Interviewer: The target is ribosomal protein S18-alanine N-acetyltransferase from an unclassified Shewanella.

Target sequence: MTRQLTGLSLSDISAMASIAQQLDYPLSETSLQGCFGALYRVSGIRVVDELVGFCICQQIIDEVTLLDICVAPAYQGQGIGCQLLQDSQQAAKQANAVVIMLEVKASNLGAQRLYQKFGFEQTGKRPNYYQTPQGREDAILMDWRID

Starting minibinder: MSERDREFQDRQVRRLLERIERALGRPLTEEEAADFAALLEEMNETPESPEAIREALEELLERHGEPRDPF

Co-folded model of the target and the binder:
């Protein structure tokens, strides 16, 4: 199936919200609407006309935060997250950023291994940052220095 | 608003404030933090160029008595 990586627009918000809902960690459409100003880059991957994954980055001067990277459950394990992450790294370089920063649940070892594979390194953690059914959980802070 | 939504919004504000604090080499005051958070919301609603964003941040720093060009 042909995959197309494109920039997203306000017309994609409902599809983005639907993907987040499927992951049991939903973002409202109101929160997503706030990510299409000049500080942001929003990209996605489509299979035919269906959005199957997206990535939201915020750039403040020379620092990028990867705010969210989501892949629809039916399309996970197929390299879509890798492609979105690589696109974000290239876009950050082109926009003269010096770092991409992110935060990930301590229990999400799969995502941490993915980020490490792409050159991210742990820089710290936020104790008890995420709420889970088992109580609160640390956020792992990871950076990719672009140099 | 869900906890995911609150965390998402808080992270955006925190990253802005952290970038400003690194440029200044000091923590922001409560008034400064509120002013920069409000500026972020304004910039999210209006198309801006990278130059306009930097200028707006520098202008707000000057209003709080900081030298221009901390970045």
């Amino acid at each position: 199936m042909t995959r197309q990586l494109t920039g997203l627009s306000l017309s994609d918000i409902s599809a983005m919200a639907s993907i987040a809902q499927q992951l049991d960690y939903p973002l409202s459409e109101t929160s997503l609407q706030g990510c299409f100003g000049a500080l942001y880059r929003v990209s996605g991957i489509r299979v035919v006309d269906e959005l199957v994954g997206f990535c939201i980055c915020q750039q403040i001067i020379d620092e990028v935060t990867l705010l969210d990277i989501c892949v629809a459950p039916a399309y996970q394990g197929q390299g879509i997250g890798c492609q979105l992450l690589q696109d974000s790294q290239q876009a950050a370089k082109q926009a003269n950023a010096v770092v991409i920063m992110l935060e990930v649940k301590a229990s999400n070892l799969g995502a941490q291994r993915l980020y490490q594979k792409f050159g991210f390194e742990q820089t710290g953690k936020r104790p008890n940052y995420y709420q889970t059914p088992q109580g609160r959980e640390d956020a792992i802070l990871m950076d990719w220095r672009i140099d | 608003m869900s906890e995911r939504d609150r965390e998402f919004q808080d992270r955006q504000v925190r990253r802005l404030l952290e970038r400003i604090e690194r440029a200044l080499g000091r923590p922001l005051t409560e008034e400064e933090a509120a002013d920069f958070a409000a500026l972020l919301e304004e910039m999210n609603e209006t198309p801006e160029s990278p130059e306009a964003i930097r200028e707006a941040l520098e202008e707000l720093l000057e209003r709080h008595g900081e030298p221009r060009d901390p970045f």

All structures and binding effects here are predictions, so experiments might show something different.

What happens with the binder change Asp69 to Ser?

Designer: The predicted effect is positive, and Ser69 enters the working design. Neither residue makes lasting contact with the target from this loop. The binder's Phe8 gains a contact with target Ser31, but the contacts offer no clear explanation.

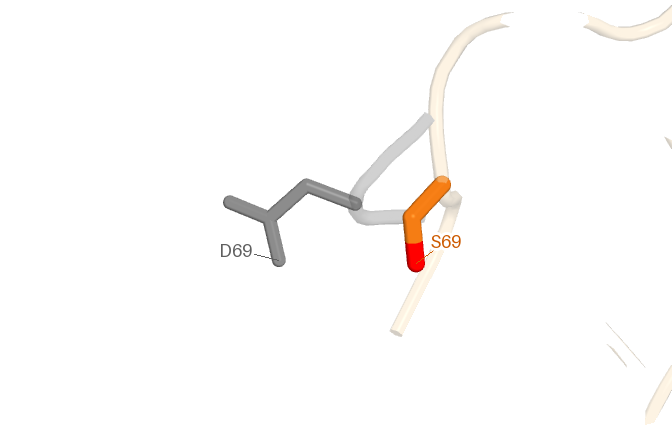
Asp69 to Ser, with the old side chain gray and the new one orange; target residues, blue in close-ups, are too distant to appear here. Each close-up shows one of several predicted models, with close polar atoms joined by dashes; the text counts only contacts that most of the models share.

Interviewer: What about Asn44 to Gly, in the binder's second helix?

Designer: Computed binding goes down, so Asn44 stays. It rests against target Gly34 and Tyr40 and hydrogen-bonds to the tyrosine. Glycine only grazes that surface, so the missing side chain is a likely cause, though glycine may also loosen the helix.

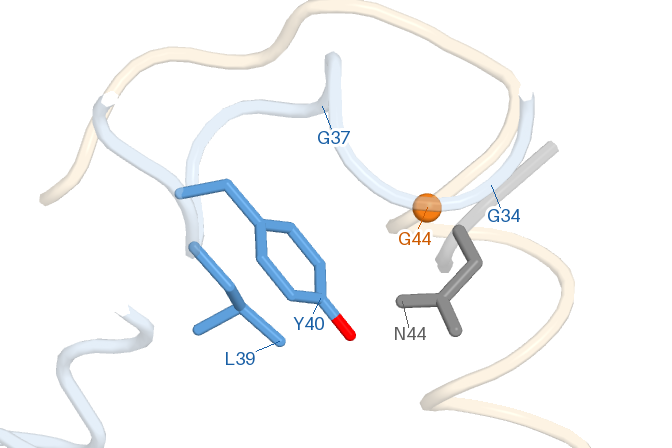
Asn44 to Gly, with target Gly34, Gly37, Leu39 and Tyr40.

Interviewer: And next door, Met43 to Leu?

Designer: The modelled interaction is about the same, and Met43 remains. Methionine lies against target Leu39, which the shorter leucine hardly reaches. That contact seems to contribute little.

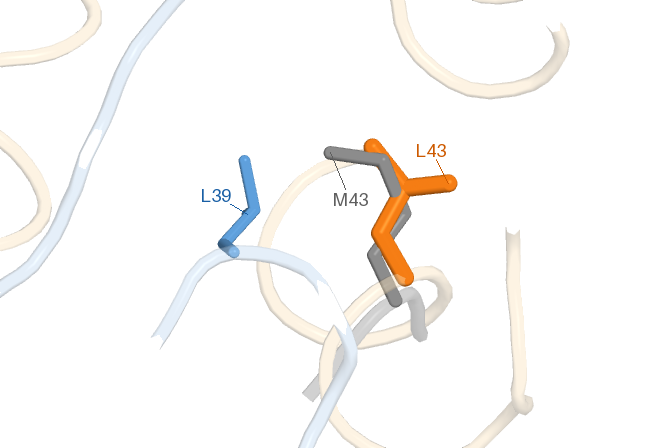
Met43 to Leu, beside target Leu39.

Interviewer: How does Thr46 to Ser fare, in a binder loop?

Designer: The predicted effect is neutral, so it isn't adopted. Threonine has no stable partner on the target, and serine only brushes target Gly37 and Ala38.

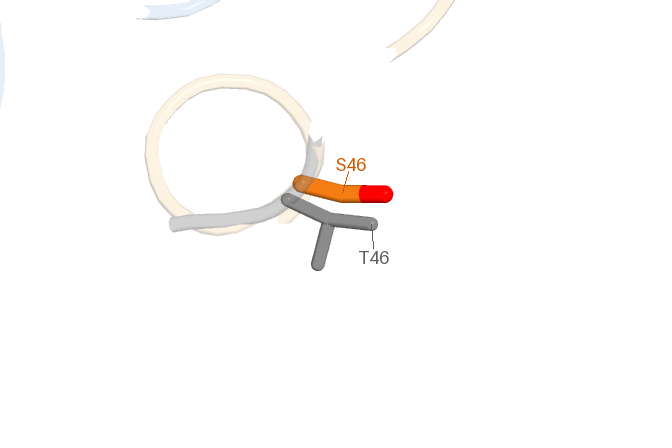
Thr46 to Ser, with no target residue near enough to draw.

Interviewer: What does Phe8 to Trp do in the binder's first helix?

Designer: That variant is predicted to bind far worse and is dropped. Both rings contact target Leu27, Ser31, Cys35 and Leu67, but neighboring binder residues suffer. Glu3 loses target Gln131, Arg4 loses its salt bridge to target Asp68, and Asp5 loses its hydrogen bond to the backbone of target Ser28. The larger ring probably nudges this end of the helix out of position.

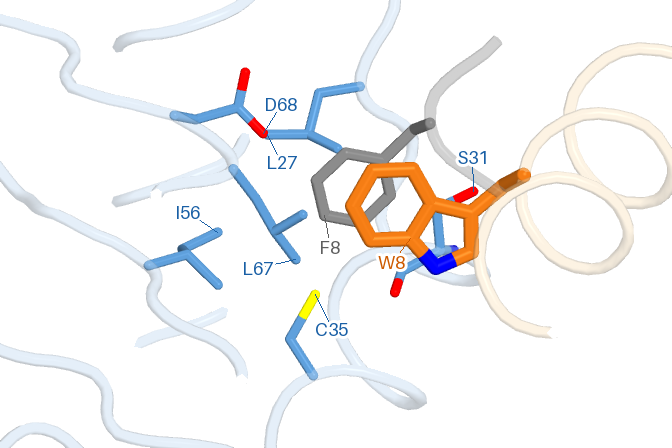
Phe8 to Trp, among target Leu27, Ser31, Cys35, Ile56, Leu67 and Asp68.

Interviewer: And the binder's Glu7 to Leu?

Designer: Computed binding holds level, and Glu7 stays. Either side chain lies against target Tyr129 and Tyr130, suggesting that the charge is dispensable. Binder Glu3 gains a hydrogen bond to the backbone of target Gln131, while binder Arg14 loses its hydrogen bond and packing with Tyr129.

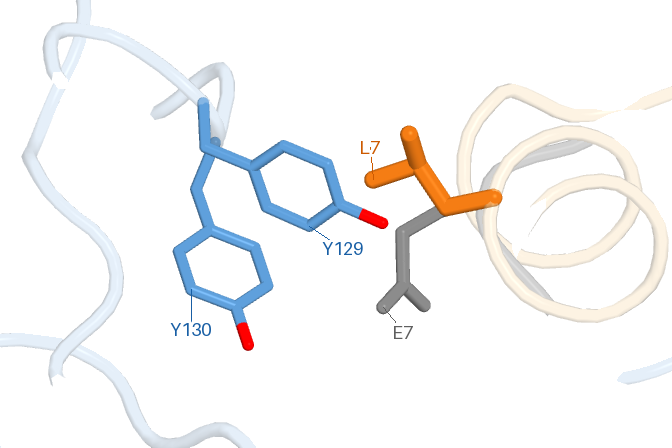
Glu7 to Leu, beside target Tyr129 and Tyr130.

Interviewer: Farther along that helix, what about Arg19 to Lys?

Designer: The modelled interaction gets weaker, so arginine is retained. Both touch target Ile60, Ile61 and Glu63, but arginine forms salt bridges with target Asp62 and Glu63, and lysine only with Asp62. Arginine's broad charged tip seems better suited to spanning two acids.

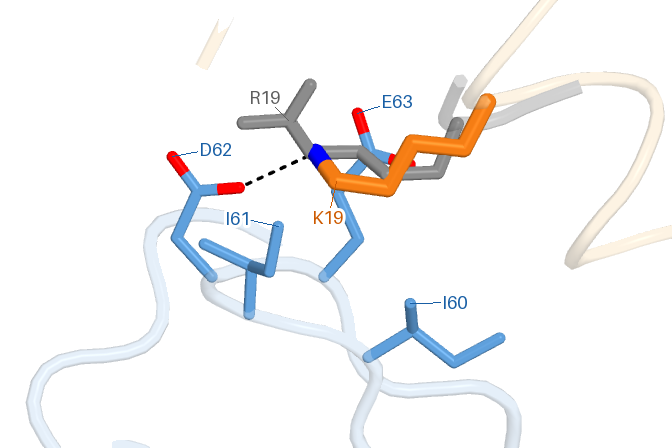
Arg19 to Lys, with target Ile60, Ile61, Asp62 and Glu63.

Interviewer: What comes of Glu3 to Asn, near the binder's start?

Designer: It is predicted to bind about as well, and Glu3 remains. Glutamate leans on target Gln131, while the shorter asparagine scarcely meets it. Target Tyr129 gains a hydrogen bond with the backbone of binder Glu7 and loses its contacts with binder Arg14.

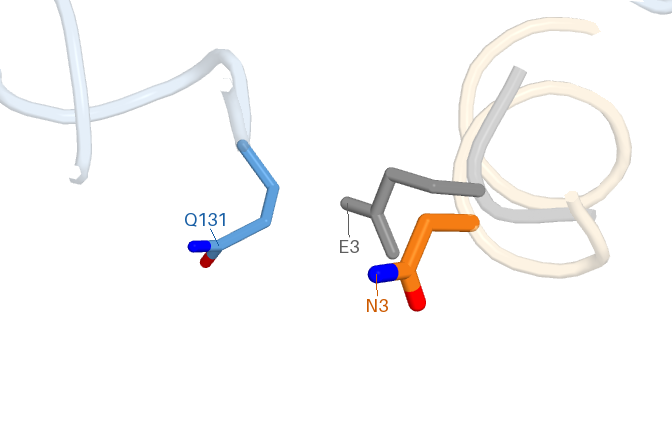
Glu3 to Asn, near target Gln131.

Interviewer: And Asp5 to Ser, in the same helix?

Designer: Computed binding goes down sharply, so Asp5 stays. Aspartate sits against target Ser28 and hydrogen-bonds to its backbone, its side chain and target Ser31. Serine keeps only the backbone bond. A carboxylate can accept several hydrogen bonds at once, which plausibly suits this cluster of donors.

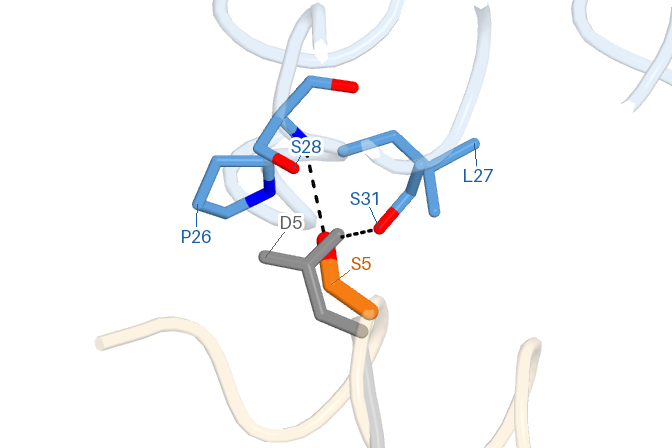
Asp5 to Ser, with target Pro26, Leu27, Ser28 and Ser31.

Interviewer: How about Glu18 to Trp, also in the binder's first helix?

Designer: The predicted effect is negative, and Glu18 is kept. Its salt bridge to target Arg126 gives way to a contact with target Leu141, and binder Arg19 loses touch with target Ile60. The new hydrophobic contact apparently cannot repay those losses.

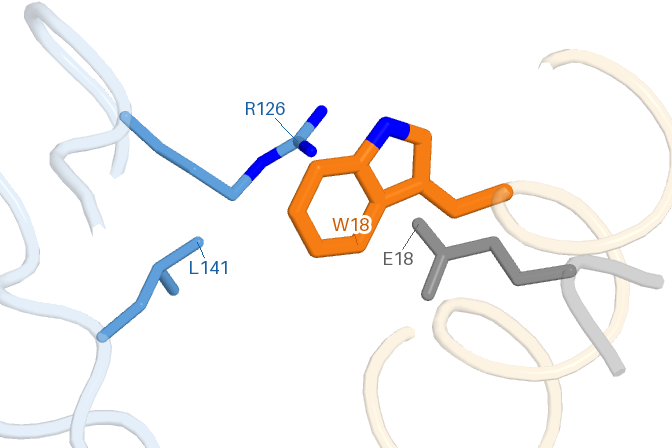
Glu18 to Trp, with target Arg126 and Leu141.

Interviewer: What happens with the binder's Leu16 to Trp?

Designer: Computed binding is essentially unchanged, so Leu16 remains. Both residues rest on target Ile60. New hydrogen bonds appear elsewhere, perhaps offsetting losses that include the salt bridge from binder Arg14 to target Glu103.

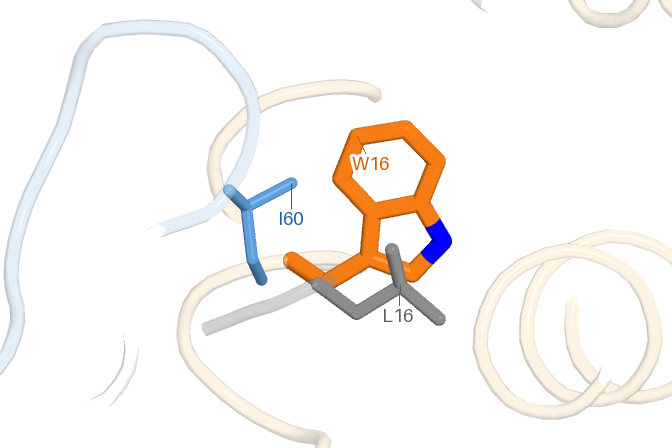
Leu16 to Trp, beside target Ile60.

Interviewer: And the binder's Phe8 to Met?

Designer: The modelled interaction gets stronger, and Met8 joins Ser69 in the working design. Methionine keeps the contacts with target Leu27, Cys35 and Leu67, and trades Ser31 for Asp68. Binder Ser2 now touches target Pro26, while binder Asp10 and Gln12 gain hydrogen bonds to target Tyr129 and the Gly34 backbone, respectively. Taken with the tryptophan result, this suggests that a slimmer, flexible hydrophobic side chain lets the helix settle better.

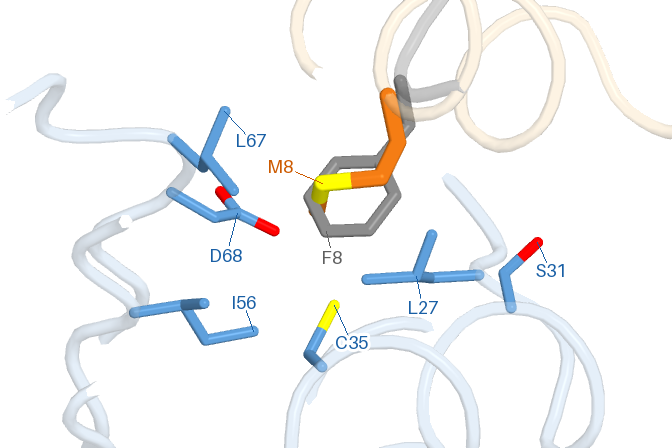
Phe8 to Met, among target Leu27, Ser31, Cys35, Ile56, Leu67 and Asp68.

Interviewer: With Met8 in the binder, what does Asn44 to Gly do?

Designer: This variant is predicted to bind much worse, so Asn44 stays. The contacts with target Gly34 and Tyr40 vanish, including the hydrogen bond, and glycine finds no lasting replacement. The direction matches the earlier result, with a larger penalty.

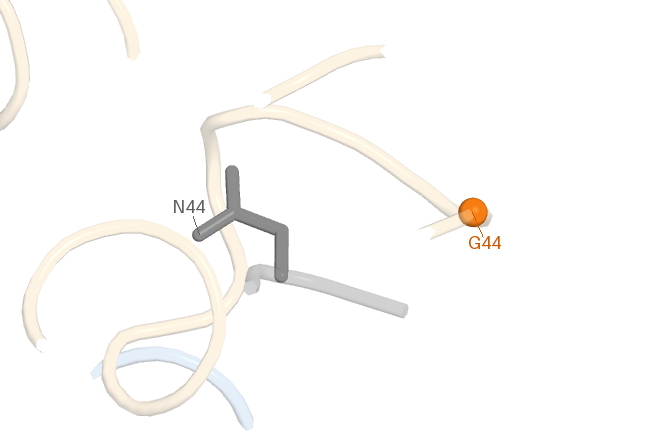
Asn44 to Gly, with the old binder laid onto the new pose and no target residue near enough to draw.

Interviewer: What about Glu48 to Arg, in a binder loop?

Designer: The predicted effect is neutral, and Glu48 remains. Either residue only skims target Ala38. Binder Arg19 gains a contact with target Ile61 but loses its Glu63 salt bridge, and binder Asn44 loses its contact with target Gly34 and its hydrogen bond to Tyr40. Those particular contacts may therefore not fully explain the earlier results at binder positions 19 and 44.

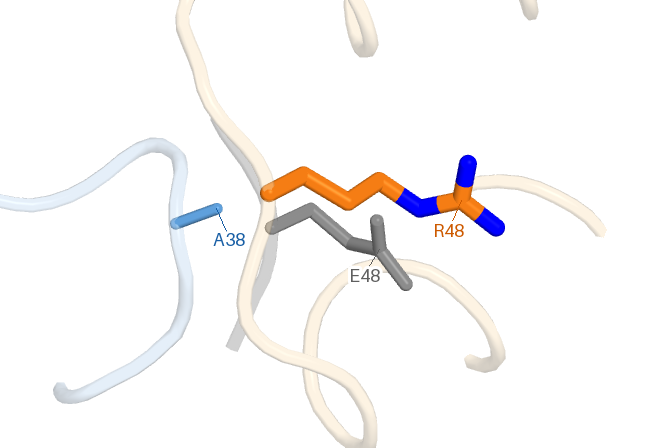
Glu48 to Arg, near target Ala38.

Interviewer: How does Asp5 to Ser fare on this working design?

Designer: Computed binding goes down, and aspartate is retained. This time serine keeps the hydrogen bonds to target Ser28 and Ser31, but loses the packing against target Leu27 and Ser28. Binder Gln12 also loses its bond to the backbone of target Gly34. The preserved bonds may explain the smaller penalty, while aspartate's fit or charge seems to matter in both variants.

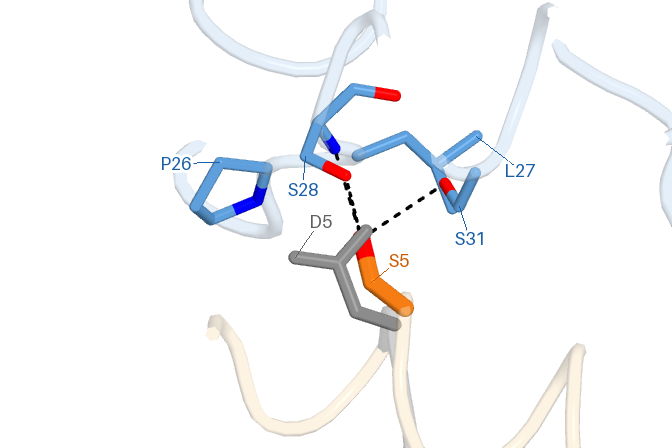
Asp5 to Ser, beside target Pro26, Leu27, Ser28 and Ser31.

Interviewer: And Arg14 to Leu, midway along the binder's first helix?

Designer: The modelled interaction gets weaker, so Arg14 stays. Leucine still touches target Arg126 and removes the nearby like charge, but gives up the salt bridge to target Glu103 and the hydrogen bond to target Tyr129. Binder Asp10 loses its Tyr129 bond too. Earlier variants tolerate losing either arginine bond separately, so the combined loss may be what costs.

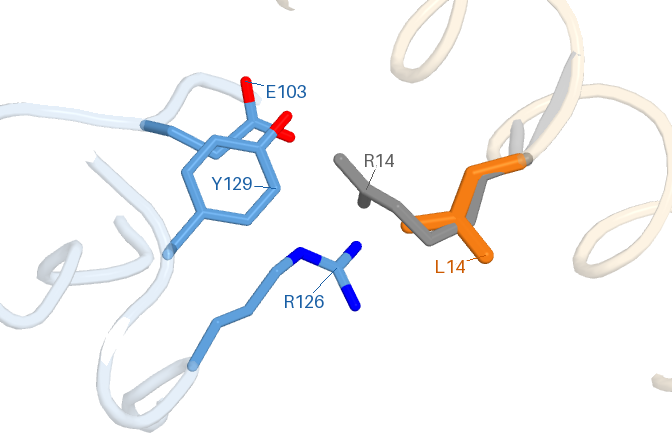
Arg14 to Leu, with target Glu103, Arg126 and Tyr129.

Interviewer: Which design comes out best overall?

Designer: The one carrying Asp69 to Ser and Phe8 to Met. It is predicted to bind better than the starting design, with a confidently modelled interface.

Final sequence: MSERDREMQDRQVRRLLERIERALGRPLTEEEAADFAALLEEMNETPESPEAIREALEELLERHGEPRSPF

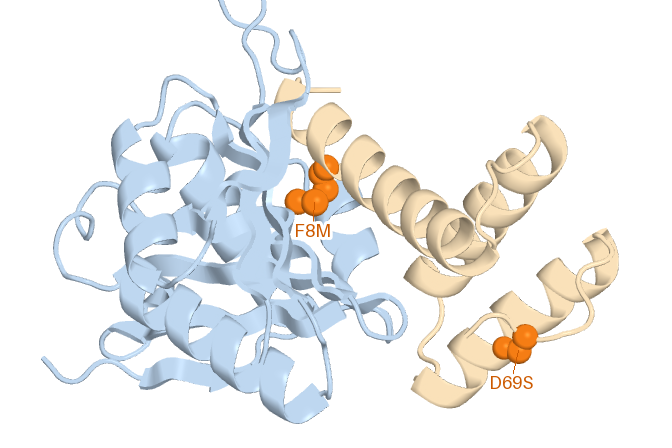
The final complex, with the target pale blue, the binder pale orange, and binder Met8 and Ser69 as orange spheres.

Interviewer: So what does this target want from a binder?

Designer: The predictions favor an interface carried mainly by the binder's first helix. Position 8 does best with flexible, hydrophobic methionine against target Leu27, Cys35 and Leu67, and position 5 with aspartate facing target Ser28 and Ser31. Farther along, complementary charges are favored: binder Arg14 for target Glu103, binder Glu18 for target Arg126, and binder Arg19 for target Asp62 and Glu63. The second helix contributes Asn44 against target Tyr40, and binder Ser69 is favored for unclear reasons.

On the binder, the predictions argue against tryptophan at 8 or 18, serine at 5, leucine at 14, lysine at 19 and glycine at 44. Positions 3, 7, 16, 43, 46 and 48 each tolerate the one change tried, without a computed gain.